# Ribonuclease H and an Antibody Fv: Variants at the Interface

Target, ribonuclease H: MKKVSIYTDGACSGNPGDGGWGAILIYGNHEKEVSGFEKDTTNNRMELVAAINALKMLKEPCEVDLYSDSAYLVNGFLQNWVEKWKKNGWKTSNKEEVKNMELWQELDRLSNIHKIRWIKVKGHSDNEYNNRCDKLATDEIKKNSKK

Starting design, VH (HC) then VL (LC): VH: EVQLQQSGAELVKPGASVKLSCTASGFTFTYSAIHWVKQRPEQGLEWIGRIIIRNGDTKYDPKFQGKATITADTSSNTAYLQLSSLTSEDTAVYYCARMDDFDYWGQGTTLTVSS VL: DIVLTQSQKFMSTSVGDRVSVTCKASQNVNIFLAWYQQKPGQSPKALIYSVSIRHSGVPDRFTGSGSGTDFTLTISNVQSEDLAEYFCQQFNIDLYTFGGGTKLEIK

Co-folded model of the target and the binder:
Amino acid sequence: MKKVSIYTDGACSGNPGDGGWGAILIYGNHEKEVSGFEKDTTNNRMELVAAINALKMLKEPCEVDLYSDSAYLVNGFLQNWVEKWKKNGWKTSNKEEVKNMELWQELDRLSNIHKIRWIKVKGHSDNEYNNRCDKLATDEIKKNSKK
Amino acid sequence: EVQLQQSGAELVKPGASVKLSCTASGFTFTYSAIHWVKQRPEQGLEWIGRIIIRNGDTKYDPKFQGKATITADTSSNTAYLQLSSLTSEDTAVYYCARMDDFDYWGQGTTLTVSS
Amino acid sequence: DIVLTQSQKFMSTSVGDRVSVTCKASQNVNIFLAWYQQKPGQSPKALIYSVSIRHSGVPDRFTGSGSGTDFTLTISNVQSEDLAEYFCQQFNIDLYTFGGGTKLEIK
Repeated sequence: MKKVSIYTDGACSGNPGDGGWGAILIYGNHEKEVSGFEKDTTNNRMELVAAINALKMLKEPCEVDLYSDSAYLVNGFLQNWVEKWKKNGWKTSNKEEVKNMELWQELDRLSNIHKIRWIKVKGHSDNEYNNRCDKLATDEIKKNSKK
Repeated sequence: EVQLQQSGAELVKPGASVKLSCTASGFTFTYSAIHWVKQRPEQGLEWIGRIIIRNGDTKYDPKFQGKATITADTSSNTAYLQLSSLTSEDTAVYYCARMDDFDYWGQGTTLTVSS
Repeated sequence: DIVLTQSQKFMSTSVGDRVSVTCKASQNVNIFLAWYQQKPGQSPKALIYSVSIRHSGVPDRFTGSGSGTDFTLTISNVQSEDLAEYFCQQFNIDLYTFGGGTKLEIK
């Protein structure tokens, strides 16, 4: 399987508000940037969307190191939230539907195709790739807001 | 090289069931998704559903819920499409395809439902 | 569900021409829009992935563009072997759907 490093980041001008997402995929010496815009969204939704859309760029099964500054995204897998939700029918402790359930289900699907290591990074730090993803996301908001 | 080899043409009677096969080679079958697509000349291409091989999870277009059953056998690297209670509307070419981008397609299996 | 509309069912062109096949989605599909070529008697063949990325072996004269809901496959310098039906397909999060197809005829 090919080894790929992926950096993702989401941004939102409010909660809810205009959102952007950005990702950088790295394979050997090759880099690919991808980004997008979404109206009436949240920061947590954009973090999940960034990871989903980056993983969907992979044409074949890969070993993936996925870097994100989102505790929400990363803990879904590192704290086994997704596994627990699958066992309990996607319900919270209050028996309500898990927020962003369809996005979590898509991430679960992708994690059963690719071998993913989820890696938490510190946001707005000296990590150049994470900072580039943040710029991709915020630039999408600037480009597409009020249109 | 990646290949998806489909089973041969079928001629079946209304009311019967049929099981079509799609055998994979040239990639790690366990780390994949196999999709099934129906094609009729006037209806174009219709997505039936897919299976995630590693865990057996399936998803179907609502139009095929109850009609189609997708399974897989990892020991033979084969995915299956079973179609039940066949009618003339099931007469079509059926394709299997790999992954969300459908980067590789099988050659197709012609199913004819005729009394 | 997401409906993909290819408004022209048939297009006719000549070798050397430039032709554009359009696809409109009923909802935003982000960048997850693909194009397939199906020659008579053959299974579909992947052309374009994620709007604009050519699959391996696809000639440079095939280009994809668009975003959100409006997408275009452009064939420049059309060749006789480009006689085929062209389908768009969305593979965003929910159910997958295909456009109705556009048959390209070469004079």

No measured binding data enter these notes: every structure and every effect described is computed. Numbering runs sequentially along each chain shown.

1. The starting design is the first baseline. This variant carries two LC substitutions: isoleucine 31 to tyrosine in CDR-L1 and phenylalanine 91 to aspartate in CDR-L3. In the baseline, LC Ile31 lies lightly against target Trp21, Val34 and Met57, while LC Phe91 covers target Lys56 and also hydrogen-bonds to it through its own backbone. The variant ranks far lower, and the baseline stands. The model offers no pose reliable enough to read new contacts from. Aspartate could in principle attract Lys56, but it gives up the broad aromatic face of phenylalanine, which may matter more; the pair does not show which substitution does the harm.

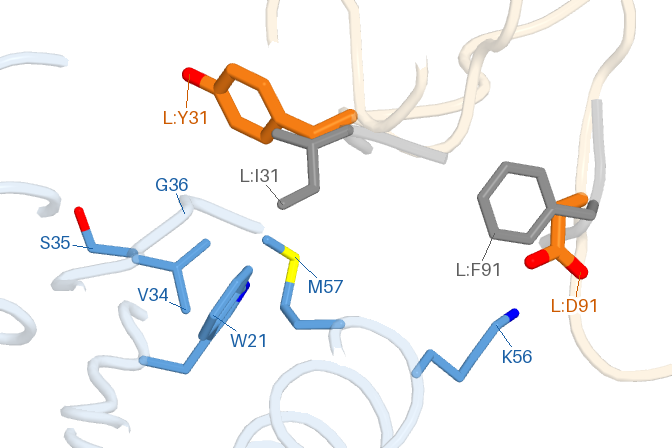
Close-up of LC isoleucine 31 to tyrosine and phenylalanine 91 to aspartate, with the variant laid onto the earlier design's pose: old side chains gray, new ones orange, and target residues including Trp21, Val34, Lys56 and Met57 blue. Each close-up shows one of several predicted models, with close polar atoms joined by dashes; the text goes by what most predictions agree on, which may be fewer bonds.

2. Two LC substitutions again: isoleucine 53 to tyrosine in CDR-L2 and isoleucine 93 to aspartate in CDR-L3. LC Ile53 makes only light contact with target Lys32, Met57 and Lys59; LC Ile93 rests on target Glu106. The variant ranks higher and becomes the baseline. LC Tyr53 now lies firmly against Lys32 and Met57, and LC Asp93 sits loosely by Lys56. Nearby, LC Tyr49 exchanges its hydrogen bond to the Lys56 backbone for one to Lys32. A larger aromatic side chain at 53 plausibly adds contact, but the gain belongs to the pair.

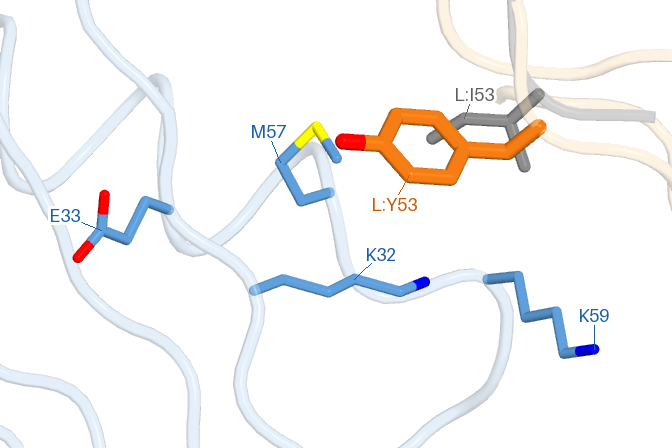
Close-up of LC isoleucine 53 to tyrosine, with target Lys32, Glu33, Met57 and Lys59.

3. Here one substitution falls on each chain: HC tyrosine 31 to arginine in CDR-H1, and LC tyrosine 49 to tryptophan in the framework beside CDR-L2. HC Tyr31 packs against target Met1, Ile113, His114 and Lys115. LC Tyr49 hydrogen-bonds to target Lys32 and packs against Lys59. Far lower is where this variant ranks, so the baseline is unchanged. Again no dependable pose emerges. Arginine brings a positive charge close to Lys115, a likely source of repulsion, though this pair alone cannot clear the tryptophan.

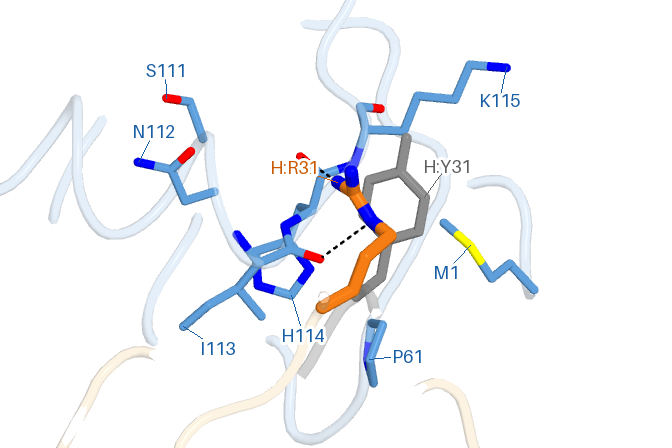
Close-up of HC tyrosine 31 to arginine, with target Met1, Pro61, Ile113, His114 and Lys115 among the residues drawn.

4. The LC substitutions are tyrosine 53 to isoleucine in CDR-L2 and asparagine 92 to aspartate in CDR-L3. LC Tyr53 packs against target Lys32 and Met57; LC Asn92 hydrogen-bonds to Lys56 through its backbone. The variant ranks far lower and is not carried forward. Its contacts cannot be read with confidence. Isoleucine 53 is also what the starting design carries, so suspicion leans toward aspartate 92, but nothing here isolates it, and a negative charge near Lys56 offers no obvious reason for failure.

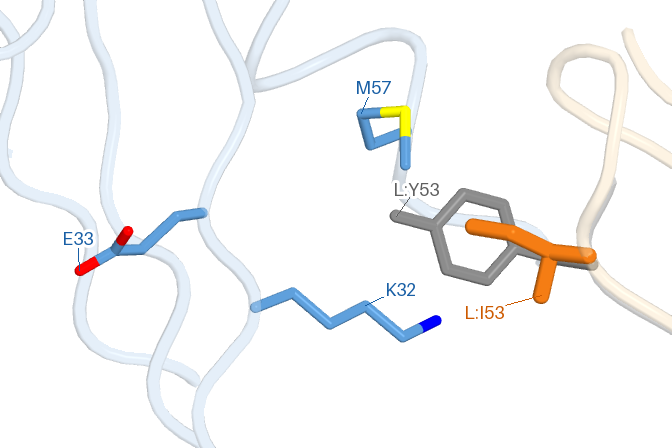
Close-up of LC tyrosine 53 to isoleucine, with the variant laid onto the earlier design's pose and target Lys32, Glu33 and Met57 drawn.

5. A single substitution, HC tyrosine 31 to arginine, now stands alone on the baseline, where the tyrosine touches target Met1, Ile113, His114 and Lys115. The variant ranks far lower; the baseline remains. With no trustworthy pose to inspect, the inference rests on charge: arginine next to Lys115 is poorly matched. This variant does show that arginine 31 is enough by itself to spoil the prediction, so the tryptophan in variant 3 need not be at fault.

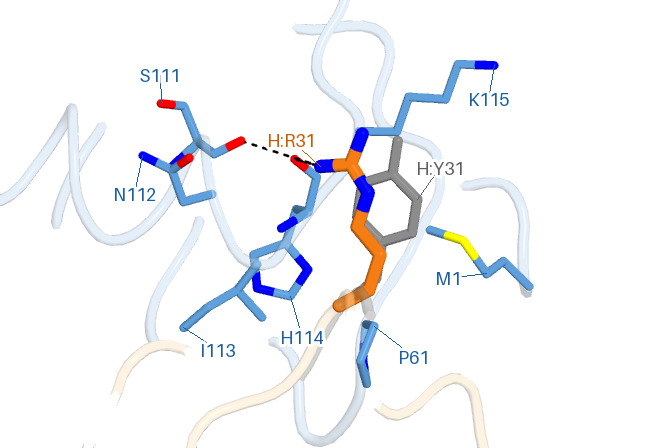
Close-up of HC tyrosine 31 to arginine as a single substitution, with target Met1, Pro61, Ile113, His114 and Lys115 among the residues drawn.

6. LC isoleucine 31 to leucine is the only substitution. The isoleucine, in CDR-L1, makes slight contact with target Val34 and Met57. This variant ranks higher than the baseline and replaces it. LC Leu31 packs properly against both residues, and LC Asp94 gains contact with target Arg109. Leucine is as nonpolar as isoleucine but branched differently, which probably lets it fill this greasy spot better.

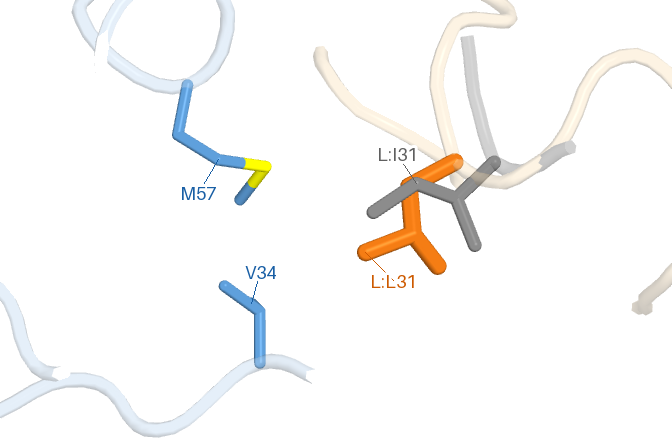
Close-up of LC isoleucine 31 to leucine, with target Val34 and Met57.

7. Four LC substitutions arrive together: tyrosine 49 to tryptophan, tyrosine 53 to isoleucine, phenylalanine 91 to tyrosine and aspartate 93 to isoleucine. Before them, Tyr49 hydrogen-bonds to target Lys32 and packs on Lys59, Tyr53 covers Lys32 and Met57, Phe91 holds Lys56 through its backbone, and Asp93 only grazes Lys56. The variant ranks higher, giving a new baseline. LC Trp49 packs against Met57 and Lys59; Ile53 makes light contact with Met57; Tyr91 keeps the backbone hydrogen bond; Ile93 settles on Ile52 and Glu106. The whole pose shifts as well: HC Asp100 gains a salt bridge with Lys56, while HC Met99 leaves Glu60 and Pro61. With so much moving, no single substitution earns the credit.

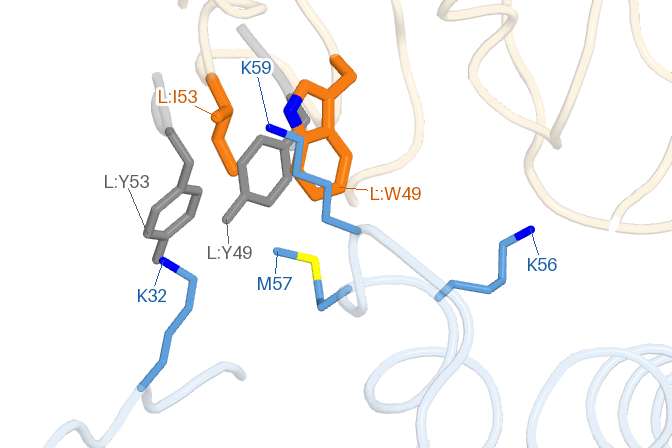
Close-up of LC tyrosine 49 to tryptophan and tyrosine 53 to isoleucine, with target Lys32, Lys56, Met57 and Lys59.

8. Both substitutions are on HC: tyrosine 31 to proline in CDR-H1 and isoleucine 52 to valine in CDR-H2. HC Tyr31 packs on target Met1 and Pro61, and HC Ile52 on Arg109 and Asn112. The variant ranks higher, and the baseline moves to it. HC Pro31 keeps Pro61 but loses Met1; HC Val52 keeps Arg109 but loses Asn112. The side chain of HC Arg54 gains a hydrogen bond to the backbone of Asn112, whereas the HC Asp100 salt bridge with Lys56 disappears. The new hydrogen bond may repay the smaller side chains, but the two substitutions remain unseparated.

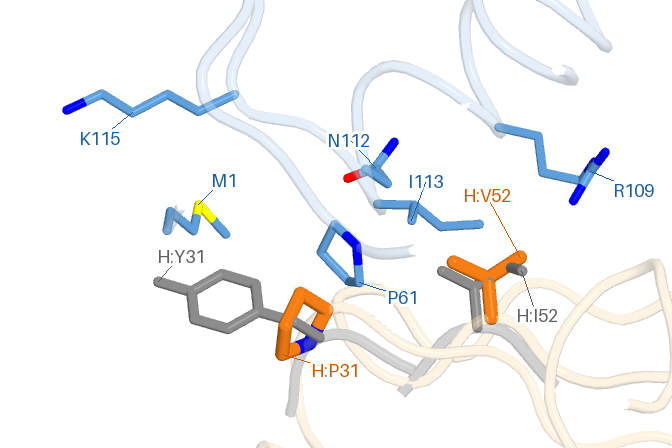
Close-up of HC tyrosine 31 to proline and isoleucine 52 to valine, with target Met1, Pro61, Arg109, Asn112, Ile113 and Lys115.

9. LC tyrosine 91 to phenylalanine is tried alone. The tyrosine, in CDR-L3, hydrogen-bonds to target Lys56 through its backbone. The variant ranks lower, and the baseline holds. Phenylalanine makes the same backbone hydrogen bond, so that contact explains nothing. Elsewhere, LC Asn28 loses its side-chain hydrogen bond to the backbone of target Phe37, and LC Ser50 leaves Met57. Only a hydroxyl has been removed, so its polarity probably helps here, though no direct contact shows how.

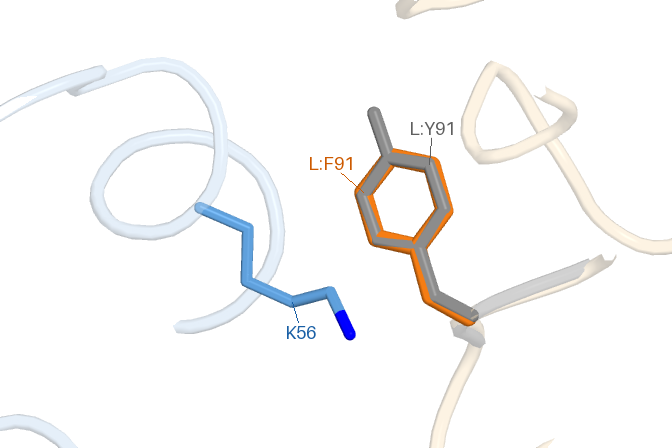
Close-up of LC tyrosine 91 to phenylalanine, with target Lys56.

10. The substitution is LC asparagine 30 to serine, in CDR-L1, where the asparagine lightly touches target Trp21 and Asn53. The variant ranks about level with the baseline, which is kept. LC Ser30 forms a hydrogen bond to Asn53, but LC Asn28 loses its bond to the Phe37 backbone. One polar contact gained and another lost may roughly cancel.

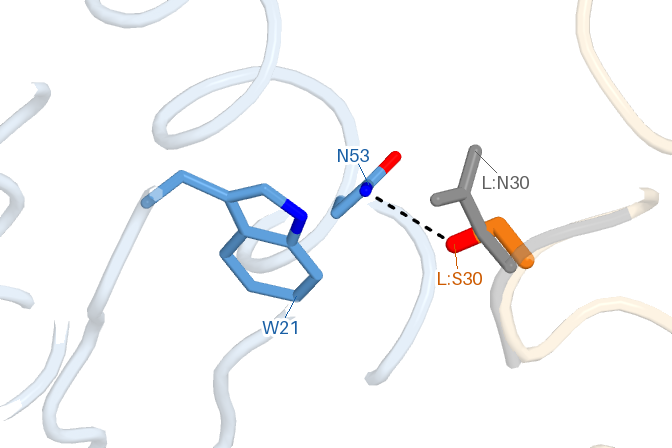
Close-up of LC asparagine 30 to serine, with target Trp21 and Asn53.

11. Four substitutions combine: HC aspartate 100 to glutamate, and LC phenylalanine 32 to tyrosine, tyrosine 91 to phenylalanine and isoleucine 93 to valine. HC Asp100 forms a salt bridge with target Arg109 despite lying near the like-charged Glu106. LC Phe32 packs on Asn53 and Lys56, Tyr91 bonds to Lys56 through its backbone, and Ile93 packs on Ile52 and Glu106. The variant ranks far lower, leaving the baseline in place, and no reliable pose is available. Phenylalanine 91 alone costs less than this, so something else probably contributes; glutamate's extra length at a tight charged site is one candidate.

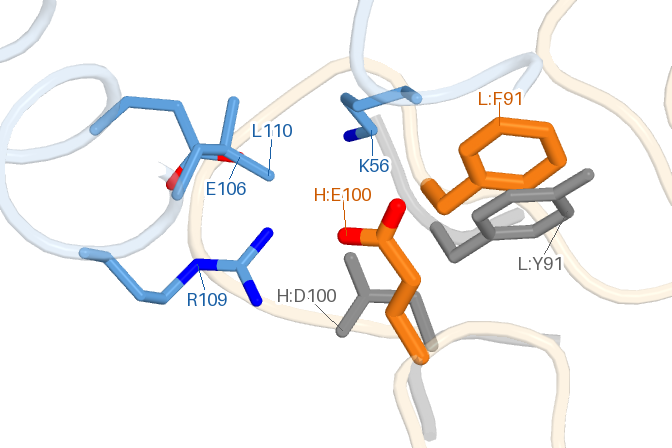
Close-up of HC aspartate 100 to glutamate and LC tyrosine 91 to phenylalanine, with the variant laid onto the earlier design's pose and target Lys56, Glu106, Arg109 and Leu110 drawn.

12. On LC, leucine 31 becomes tyrosine and tyrosine 91 becomes aspartate. Leu31 packs on target Val34 and Met57; Tyr91 makes its backbone hydrogen bond to Lys56. Once more the variant ranks far lower, and the baseline does not change. There is no pose to trust. Tyrosine is bulkier and more polar than leucine in a nonpolar spot, and aspartate removes an aromatic ring; either could be to blame, as in variant 1.

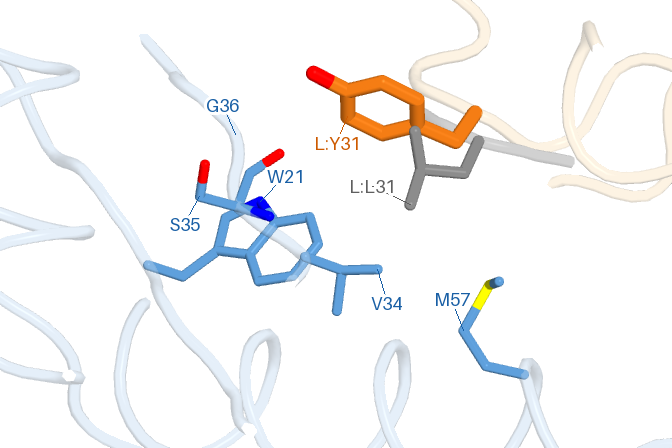
Close-up of LC leucine 31 to tyrosine, with the variant laid onto the earlier design's pose and target Trp21, Val34 and Met57 among the residues drawn.

13. LC leucine 31 to methionine is tested singly, against a leucine that packs on target Val34 and Met57. The two designs rank about level, so the baseline stays. LC Met31 keeps both contacts and adds Trp21, while the LC Asn28 bond to the Phe37 backbone is lost. Methionine is also flexible and nonpolar, which likely explains why it is tolerated.

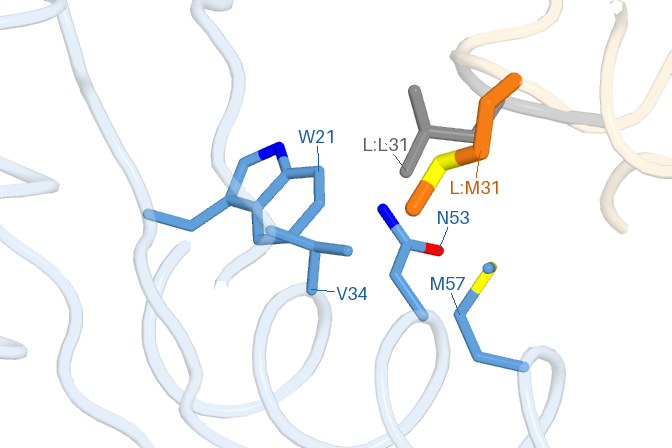
Close-up of LC leucine 31 to methionine, with target Trp21, Val34, Asn53 and Met57.

14. HC asparagine 55 to tyrosine is a single substitution in CDR-H2. The asparagine packs on target Asn112. The variant ranks far lower and is set aside. HC Tyr55 still touches Asn112, but HC Arg54 loses both its packing there and its hydrogen bond to the Asn112 backbone. New salt bridges, HC Asp100 with Lys56 and HC Asp101 with Lys59, do not make up for this. The larger side chain probably crowds Arg54 out.

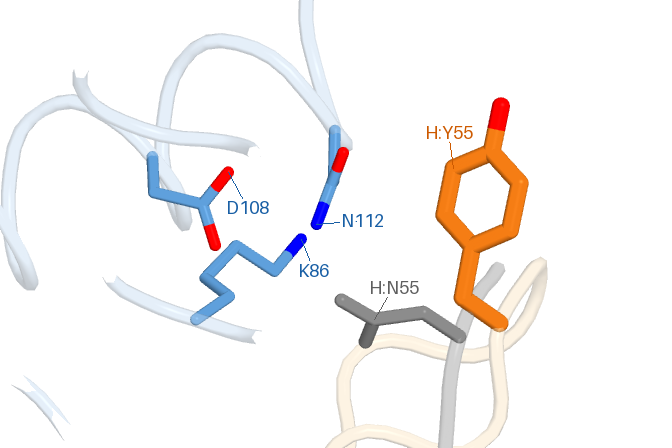
Close-up of HC asparagine 55 to tyrosine, with target Lys86, Asp108 and Asn112.

15. The substitutions are HC aspartate 100 to serine and LC phenylalanine 32 to methionine. HC Asp100 holds target Arg109 in a salt bridge; LC Phe32 packs on Asn53 and Lys56. The variant ranks far lower, so the baseline survives. No pose can be relied on. Serine has no charge to offer Arg109, a plausible cause, but the loss of the aromatic ring at LC 32 is not ruled out.

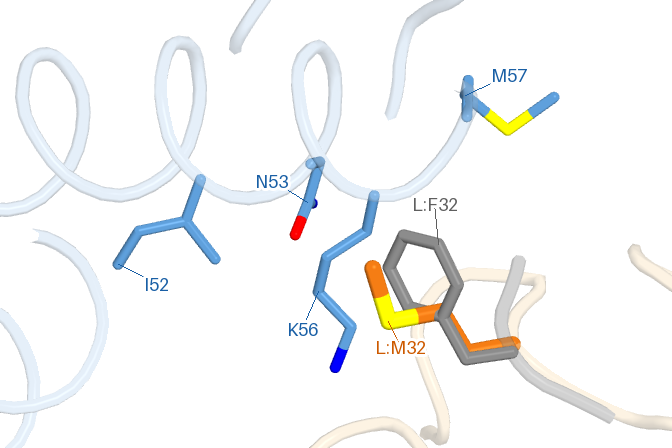
Close-up of LC phenylalanine 32 to methionine, with the variant laid onto the earlier design's pose and target Ile52, Asn53, Lys56 and Met57 drawn.

The best design overall is the variant from paragraph 8, which ranks far higher than the starting design. It differs from the start at HC Pro31 and Val52 and at LC Leu31, Trp49 and Tyr91.

Final design, VH (HC) then VL (LC): VH: EVQLQQSGAELVKPGASVKLSCTASGFTFTPSAIHWVKQRPEQGLEWIGRIVIRNGDTKYDPKFQGKATITADTSSNTAYLQLSSLTSEDTAVYYCARMDDFDYWGQGTTLTVSS VL: DIVLTQSQKFMSTSVGDRVSVTCKASQNVNLFLAWYQQKPGQSPKALIWSVSIRHSGVPDRFTGSGSGTDFTLTISNVQSEDLAEYFCQQYNIDLYTFGGGTKLEIK

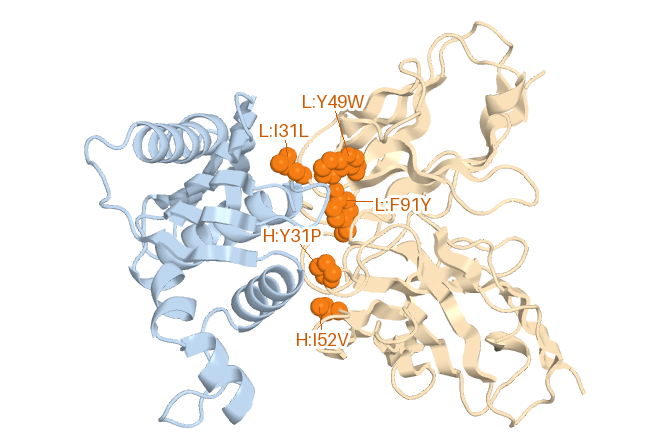
The whole final complex, target pale blue and binder pale orange, with the side chains that differ from the start as orange spheres.

What does this target want from a binder? The predictions favor a flexible, nonpolar side chain at LC 31, leucine or methionine, against Val34 and Met57; tyrosine fails there, though only ever alongside aspartate 91. At LC 91 they favor tyrosine over phenylalanine, and aspartate appears only in failing pairs. Tryptophan at LC 49 and isoleucine at LC 93 belong to the best design, but their separate effects are unknown. LC 53 accepts tyrosine or isoleucine, depending on its surroundings.

On HC, position 31 should avoid arginine near Lys115; proline works in company with valine 52. Position 55 should stay small, leaving Arg54 free to reach Asn112. Keeping aspartate at HC 100, opposite Arg109, and phenylalanine at LC 32, over Asn53 and Lys56, is the cautious choice, since their replacements were tried only in failing combinations. The broader lesson is that a salt bridge gained in the model does not guarantee a better predicted binder when neighboring contacts are lost.